Client: The target is the zinc finger ZPR1-type domain-containing protein from Thermoplasmata: MYSWRKIRKMLKDKDLDTLKGILSGKEIMVCPRCGGHLTLVYLPPRYTGYRAVYDTYLECNKCNFRIRVSSYTVYGAVRDFDEDTIEISTWSEMGSRETRRFYHVLDQALLKKLKEREDLVEFLVVNDTVLVVIG

My starting nanobody, numbered sequentially like the target, is: DVQLQASGGGSVQAGGSLRLSCVASQNLSSGAPMGWYRQVPGSQRERVALIWDDRTRYAGSVEGRFTISRDNAKNSIYLQMNNLKPEDSAVYYCRAFARKSYWGQGTQVTVSS

Here is the predicted structure of the unmutated complex.
């Protein structure tokens, strides 16, 4: 069994600089099976009933090692951000406006652009950290 | 969970009009985003129109021809589709965004040349 524990610990411990490096390609998360590089991938959505699911994995570039990552999405606009945190203006289950706060590993220039445009986009979230803007 | 029921699809000649309706099972009338997406076989769903708060946005290919509107009293959104083209043929889905994102089952629109 390949341990997801190191990645979960990194997210839990908020080692955001390392995560940022990995997702930008400046740092390498090493495949435990073959020594290749792990990358975050998410598949086109599967539609089940009234929901869409973005199956999310860490996937090796050299072998077939792959581990499922529990994820969800948040739809909203960037309200504010700093180096480590993001505030997203979104909506509650009852349709009222709310602000949700997350850690993030996103590029600052992207966040500035999204905030200035007031774009509504979908964020991929793993363990309270925004990893990717889906669109 | 929010359930969405889309309706109003059908067959029409090019240049014709259709009006799609989508009713939500819960009151989402407080400005939460709702929208219409469409899908042709072999492609991903593409956003056609979005309404939230006092704003609307449209895909470039439908701007000027399609109008999204909301009736808060009926927990519904609508898509008025005018000057329809064969390229508009697709399954149209409504979508609502709350804490989670929900999709309707879709309604087929077929435009004949």

Consultant: All structures and binding outcomes here are computed predictions, not experimental measurements.

Client: I'm deciding whether to order P33A, R57L and A98L together. Is that design better or worse than the start?

Consultant: Better; predicted binding improves, making it our reference. In CDR1, Ala33 keeps proline's contact with target Trp91 but gives up Tyr75 and Leu120. In CDR2, Leu57 loses the salt bridge to target Asp119, while Leu98 in CDR3 rests against target Glu93 as alanine did. Binder Gly31 and Arg99 gain backbone hydrogen bonds, so the loops may settle better, though no single mutation can take credit.

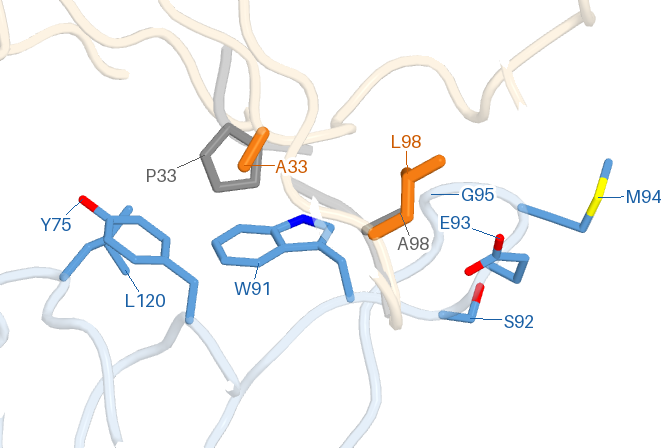
A98L and P33A near target Tyr75, Trp91 and Glu93, with old side chains gray, new ones orange and target residues blue. These views use one predicted model apiece and draw its polar contacts as dashes; some don't hold up in repeat predictions, and the text doesn't count them.

Client: Does the design with L28I, L57R and R99S bind more tightly than the reference?

Consultant: No, less tightly, as modelled. Arg57 recovers its salt bridge to target Asp119, and Ile28 stays peripheral. Ser99 hydrogen-bonds to target Glu93 but lacks arginine's salt bridge to target Glu98. Binder Ser29 and Trp103 also lose packing, so the cause is hard to assign.

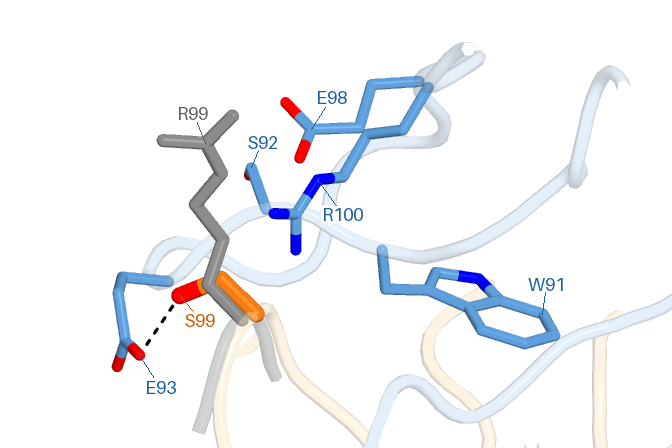
R99S beside target Trp91, Glu93, Glu98 and Arg100.

Client: Weaker or stronger: the binder with G31D, R95P and Y102R?

Consultant: Weaker, by prediction. Pro95 removes CDR3's salt bridge to target Glu122. Tyr102 lay against target Tyr50, Arg51 and Glu93, whereas Arg102 brings a positive charge near that arginine. These changes probably outweigh Asp31's new contact with target Arg97.

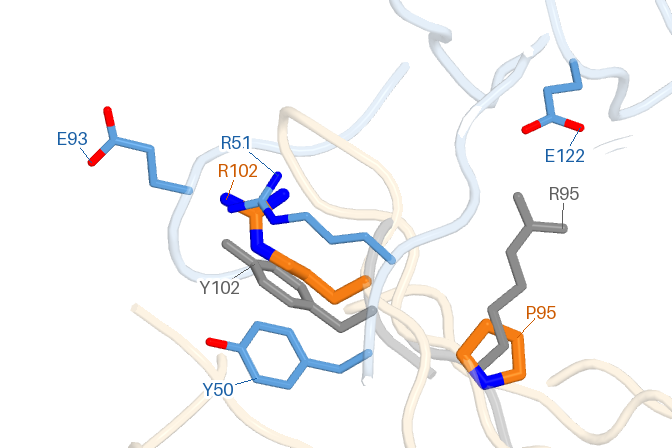
Y102R and R95P with target Tyr50, Arg51, Glu93 and Glu122.

Client: Would ordering L28M, S29N and R99L get me a better or worse binder?

Consultant: Far worse in the prediction, with no reliable binding arrangement. In the reference, Ser29 hydrogen-bonds to the target backbone at Met94 and Ser96, and Arg99 pairs with target Glu98. Asparagine may fit poorly, and leucine cannot form a salt bridge, but that is inference from the old contacts.

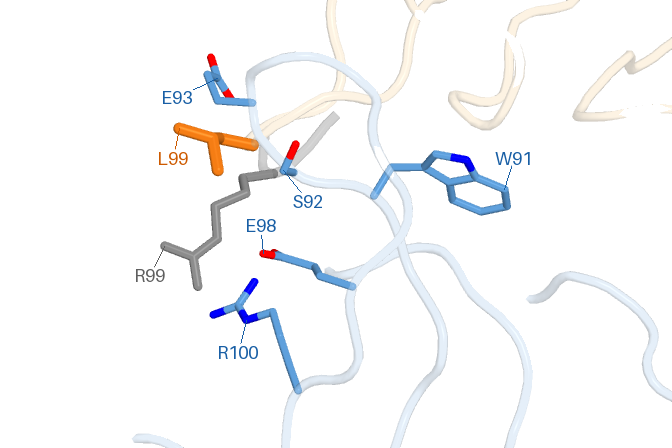
R99L overlaid on the reference pose, near target Glu93, Glu98 and Arg100.

Client: Do A33S, F97L and R99F tighten binding?

Consultant: No, it is expected to be much looser, and the binder's placement is uncertain. The mutations alter Ala33's contact with target Trp91, remove the ring lying against target Tyr75, and take away the charge paired with target Glu98. Any could contribute.

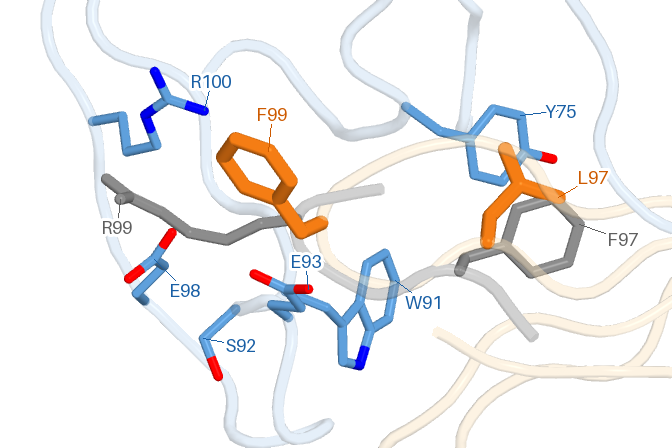
R99F and F97L with target Tyr75, Trp91 and Glu98.

Client: Weaker or stronger with A33S alone?

Consultant: Much weaker, as computed, again without a dependable placement. Alanine's methyl group sits against target Trp91, and a hydroxyl there may lose water without finding a hydrogen-bond partner. This mutation could suffice to explain the previous result, so that design says little about F97L or R99F.

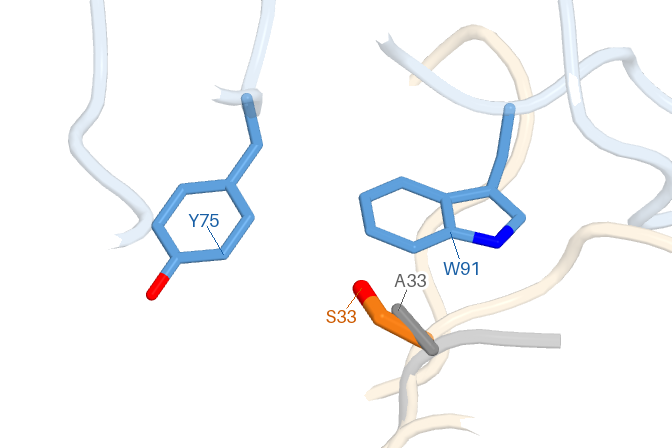
A33S overlaid on the reference pose, beside target Tyr75 and Trp91.

Client: I'm considering R99S with K100V. Better or worse than the reference?

Consultant: Better; predicted binding improves, and both mutations carry forward. In CDR3, Arg99 sat near target Arg100, and Lys100 near target Arg51. Ser99 forgoes the salt bridge to target Glu98 but hydrogen-bonds to target Glu93 and the Ser92 backbone, while Val100 still touches target Arg51. Relief of charge repulsion is a plausible reason. R99S also appeared in a losing design, so it may not help alone.

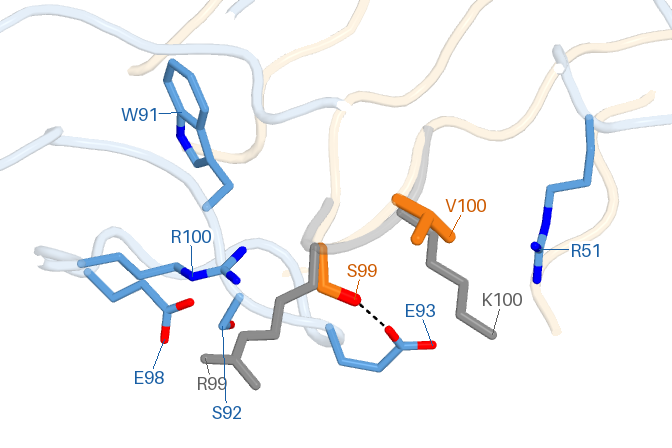
R99S and K100V with target Arg51, Glu93, Glu98 and Arg100.

Client: Does S29G bind more tightly than this new reference?

Consultant: No, far less tightly in the model. Ser29 in CDR1 lay along target Gly95 and Ser96 and shared a backbone hydrogen bond with target Met94. Glycine holds no lasting contact, and binder Ser99 loses its bond to target Ser92. Despite new backbone bonds from binder Gly31 and Ala32, the loop may become too flexible.

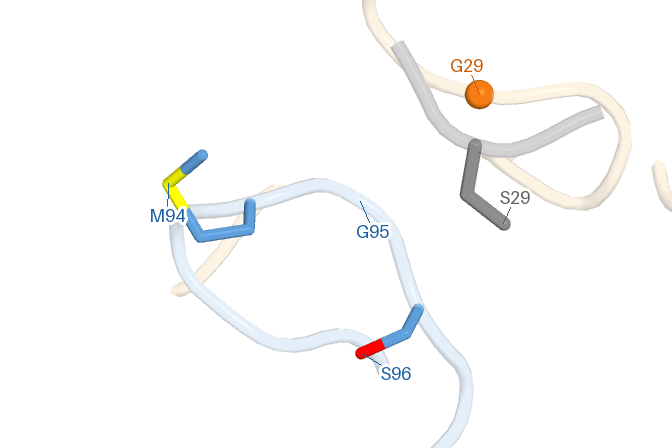
S29G beside target Met94, Gly95 and Ser96.

Client: Weaker or stronger: A32L with R55L?

Consultant: Far weaker is the prediction, and no trustworthy complex emerges. Ala32 fits against target Gly95, where leucine could be too bulky. Leu55 in CDR2 cannot keep arginine's salt bridge to target Glu118. The two effects cannot be separated here.

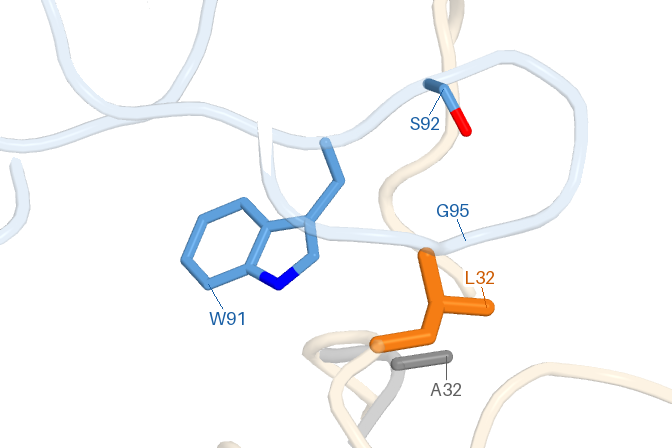
A32L overlaid on the reference pose, near target Trp91, Ser92 and Gly95.

Client: If I order A33P, restoring the proline, is binding better or worse?

Consultant: Worse; predicted binding drops. Pro33 keeps target Trp91 and adds Leu120, but binder Ser29 loses its backbone bond to target Met94, and framework Arg47 loses its hydrogen bond to target Tyr75. Proline's rigid backbone may shift the loop, costing more than the added contact earns.

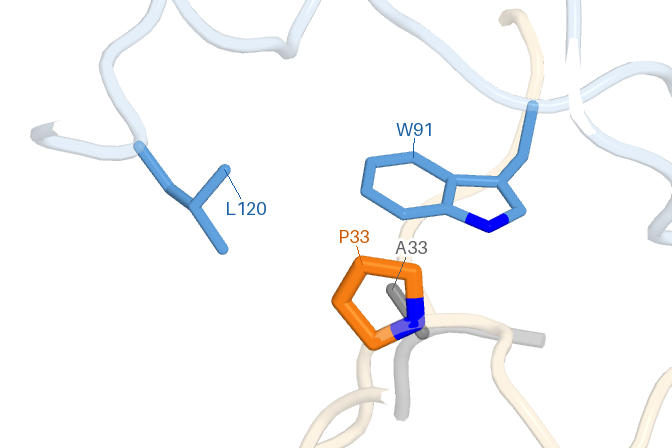
A33P with target Trp91 and Leu120.

Client: Does the design with F97Y and L98G hold on more tightly?

Consultant: No, the modelled hold is much looser. Tyr97 meets target Tyr75 as phenylalanine did, but Gly98 gives up leucine's packing against target Glu93. Neighbouring Ser99 also loses its backbone bond to target Ser92. A more mobile CDR3 could explain this, although the added hydroxyl may matter too.

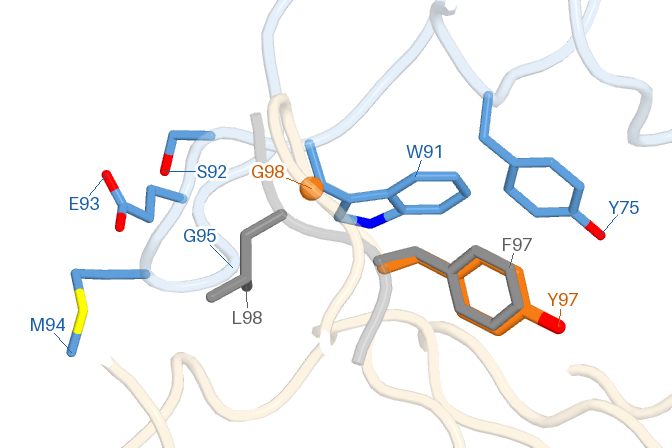
L98G and F97Y with target Tyr75, Trp91, Ser92 and Glu93.

Client: Weaker or stronger: A32S plus A33L?

Consultant: Neither; predicted binding is about the same, so the reference stays. Ser32 keeps the contact with target Gly95, and Leu33 reaches target Tyr75 as well as Trp91. Given the serine and proline results, position 33 seems to need a nonpolar side chain that leaves the backbone unconstrained, with some freedom in size.

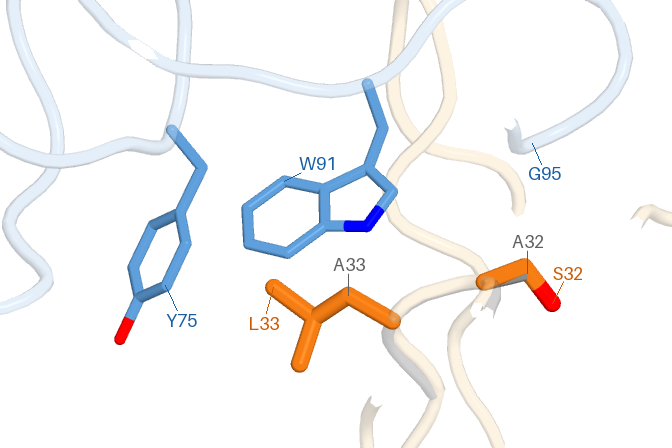
A33L and A32S with target Tyr75, Trp91 and Gly95.

Client: Would A32P, A33P and V100R make a better or worse design to order?

Consultant: Worse; computed binding falls. Both prolines touch target Trp91, but binder Ser29 loses its contacts along target Met94 to Ser96. The binder's new Arg100 gains a backbone hydrogen bond to target Glu93 while returning positive charge beside target Arg51. Loop stiffening and repulsion may both contribute.

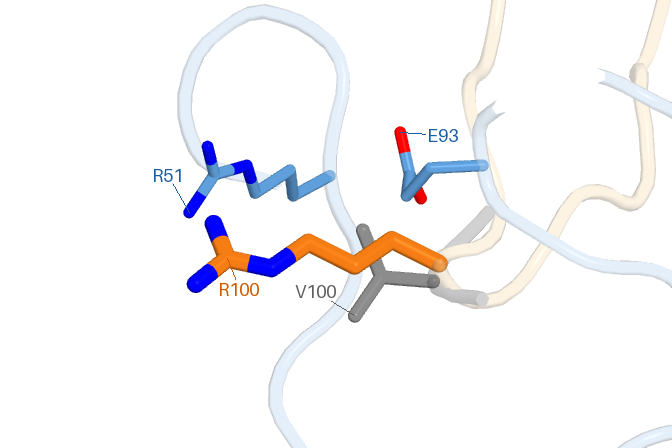
V100R beside target Arg51 and Glu93.

Client: Does F97I bind more tightly than the reference?

Consultant: Yes, more tightly by prediction, and it becomes the reference. Phe97 in CDR3 leaned on target Tyr75, whereas Ile97 touches both Tyr75 and Trp91. Its compact, branched side chain may fit these rings better. Binder Arg47 also gains a hydrogen bond to the target's Leu120 backbone, though binder Ser29 slips off target Ser96.

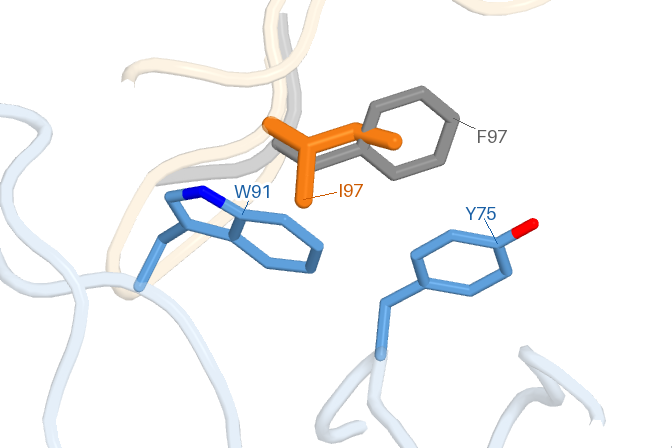
F97I with target Tyr75 and Trp91.

Client: Weaker or stronger with W52F, L98D and S99G?

Consultant: Much weaker, as predicted, with no convincing docked structure. Trp52 in CDR2 covered target Trp91 and Leu120, and phenylalanine offers less surface. Leu98 and Ser99 both lay against target Glu93, which aspartate might repel, while glycine could loosen the loop.

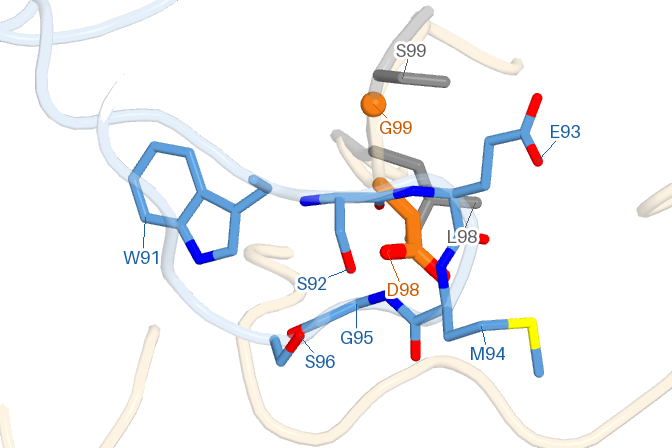
S99G and L98D overlaid on the reference pose, near target Trp91, Ser92 and Glu93.

Client: I'm weighing an order for G31S, I97W and S99R. Better or worse?

Consultant: Far worse; expected binding drops sharply. Trp97 retains target Tyr75 but loses Trp91. Arg99 regains the salt bridge to target Glu98 along with its closeness to target Arg100, and Ser31 adds a hydrogen bond to target Gly95. Bulk and repulsion may hurt, but the contacts don't fully explain so large a drop.

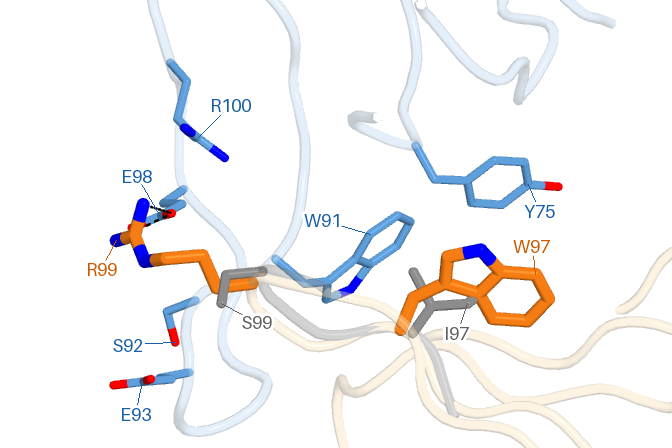
S99R and I97W with target Tyr75, Trp91, Glu98 and Arg100.

Client: Do S29A and S101P give tighter binding?

Consultant: No, modelled binding is far looser, and the binder's position is unresolved. Alanine lacks the hydroxyl that Ser29 offered the target's Gly95 backbone. Ser101 only grazed target Tyr50 and Arg51, but proline there could distort CDR3.

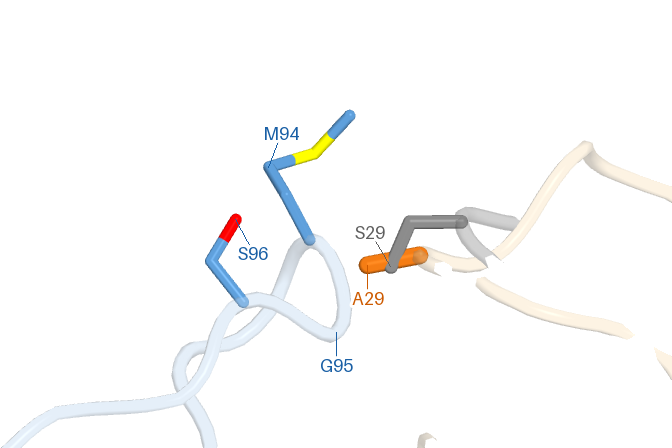
S29A beside target Met94, Gly95 and Ser96.

Client: Weaker or stronger: R55V, I97F and Y102T?

Consultant: Far weaker in the prediction, without a reliable complex. Phe97 undoes a favorable mutation, and Thr102 is probably too short to reproduce tyrosine's packing and hydrogen bond with target Arg51. Arg55 only brushed target Glu118 in this reference, so its share is unclear.

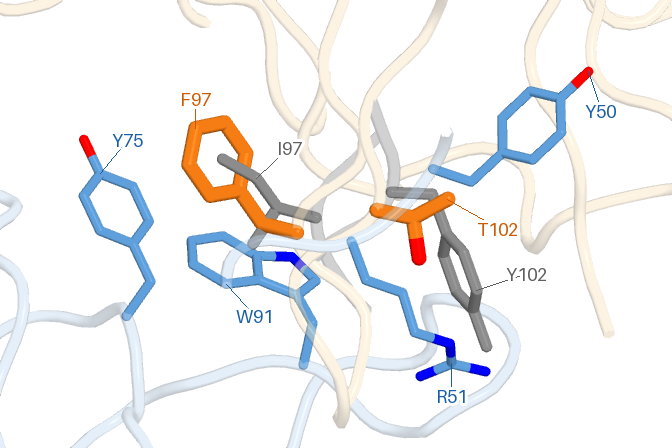
I97F and Y102T with target Tyr50, Arg51, Tyr75 and Trp91.

Client: Which design comes out best overall?

Consultant: The one carrying P33A, R57L, F97I, A98L, R99S and K100V. It is predicted to bind far better than the start, with a confidently modelled interface: DVQLQASGGGSVQAGGSLRLSCVASQNLSSGAAMGWYRQVPGSQRERVALIWDDRTLYAGSVEGRFTISRDNAKNSIYLQMNNLKPEDSAVYYCRAILSVSYWGQGTQVTVSS

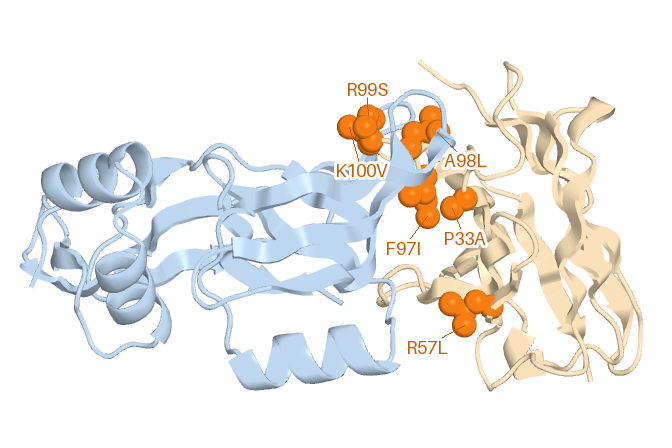
The whole final complex, with the target pale blue, the binder pale orange and side chains that differ from the start as orange spheres.

Client: What does this target want from a binder?

Consultant: The predictions favor nonpolar packing around target Tyr75, Trp91 and Leu120, supplied by binder Ala33, Trp52 and Ile97. They also favor hydrogen bonds to the target's Trp91 to Gly95 stretch from small residues, namely binder Ser29, Gly31, Ala32 and Ser99, with Leu98 against target Glu93. Beside target Arg51, they prefer uncharged Val100 and aromatic Tyr102 on the binder.

Binder Arg95 pairs with target Glu122, so positive charge appears useful where it has an acidic partner. Framework Asp1, Arg45, Arg47 and Trp103 also contact the target, though no design varies them.

Single mutations argue against glycine at binder position 29 and serine or proline at 33. Less certainly, combined mutations argue against glycine or proline within CDR3, tryptophan at 97, and positive charges facing target Arg51 or Arg100.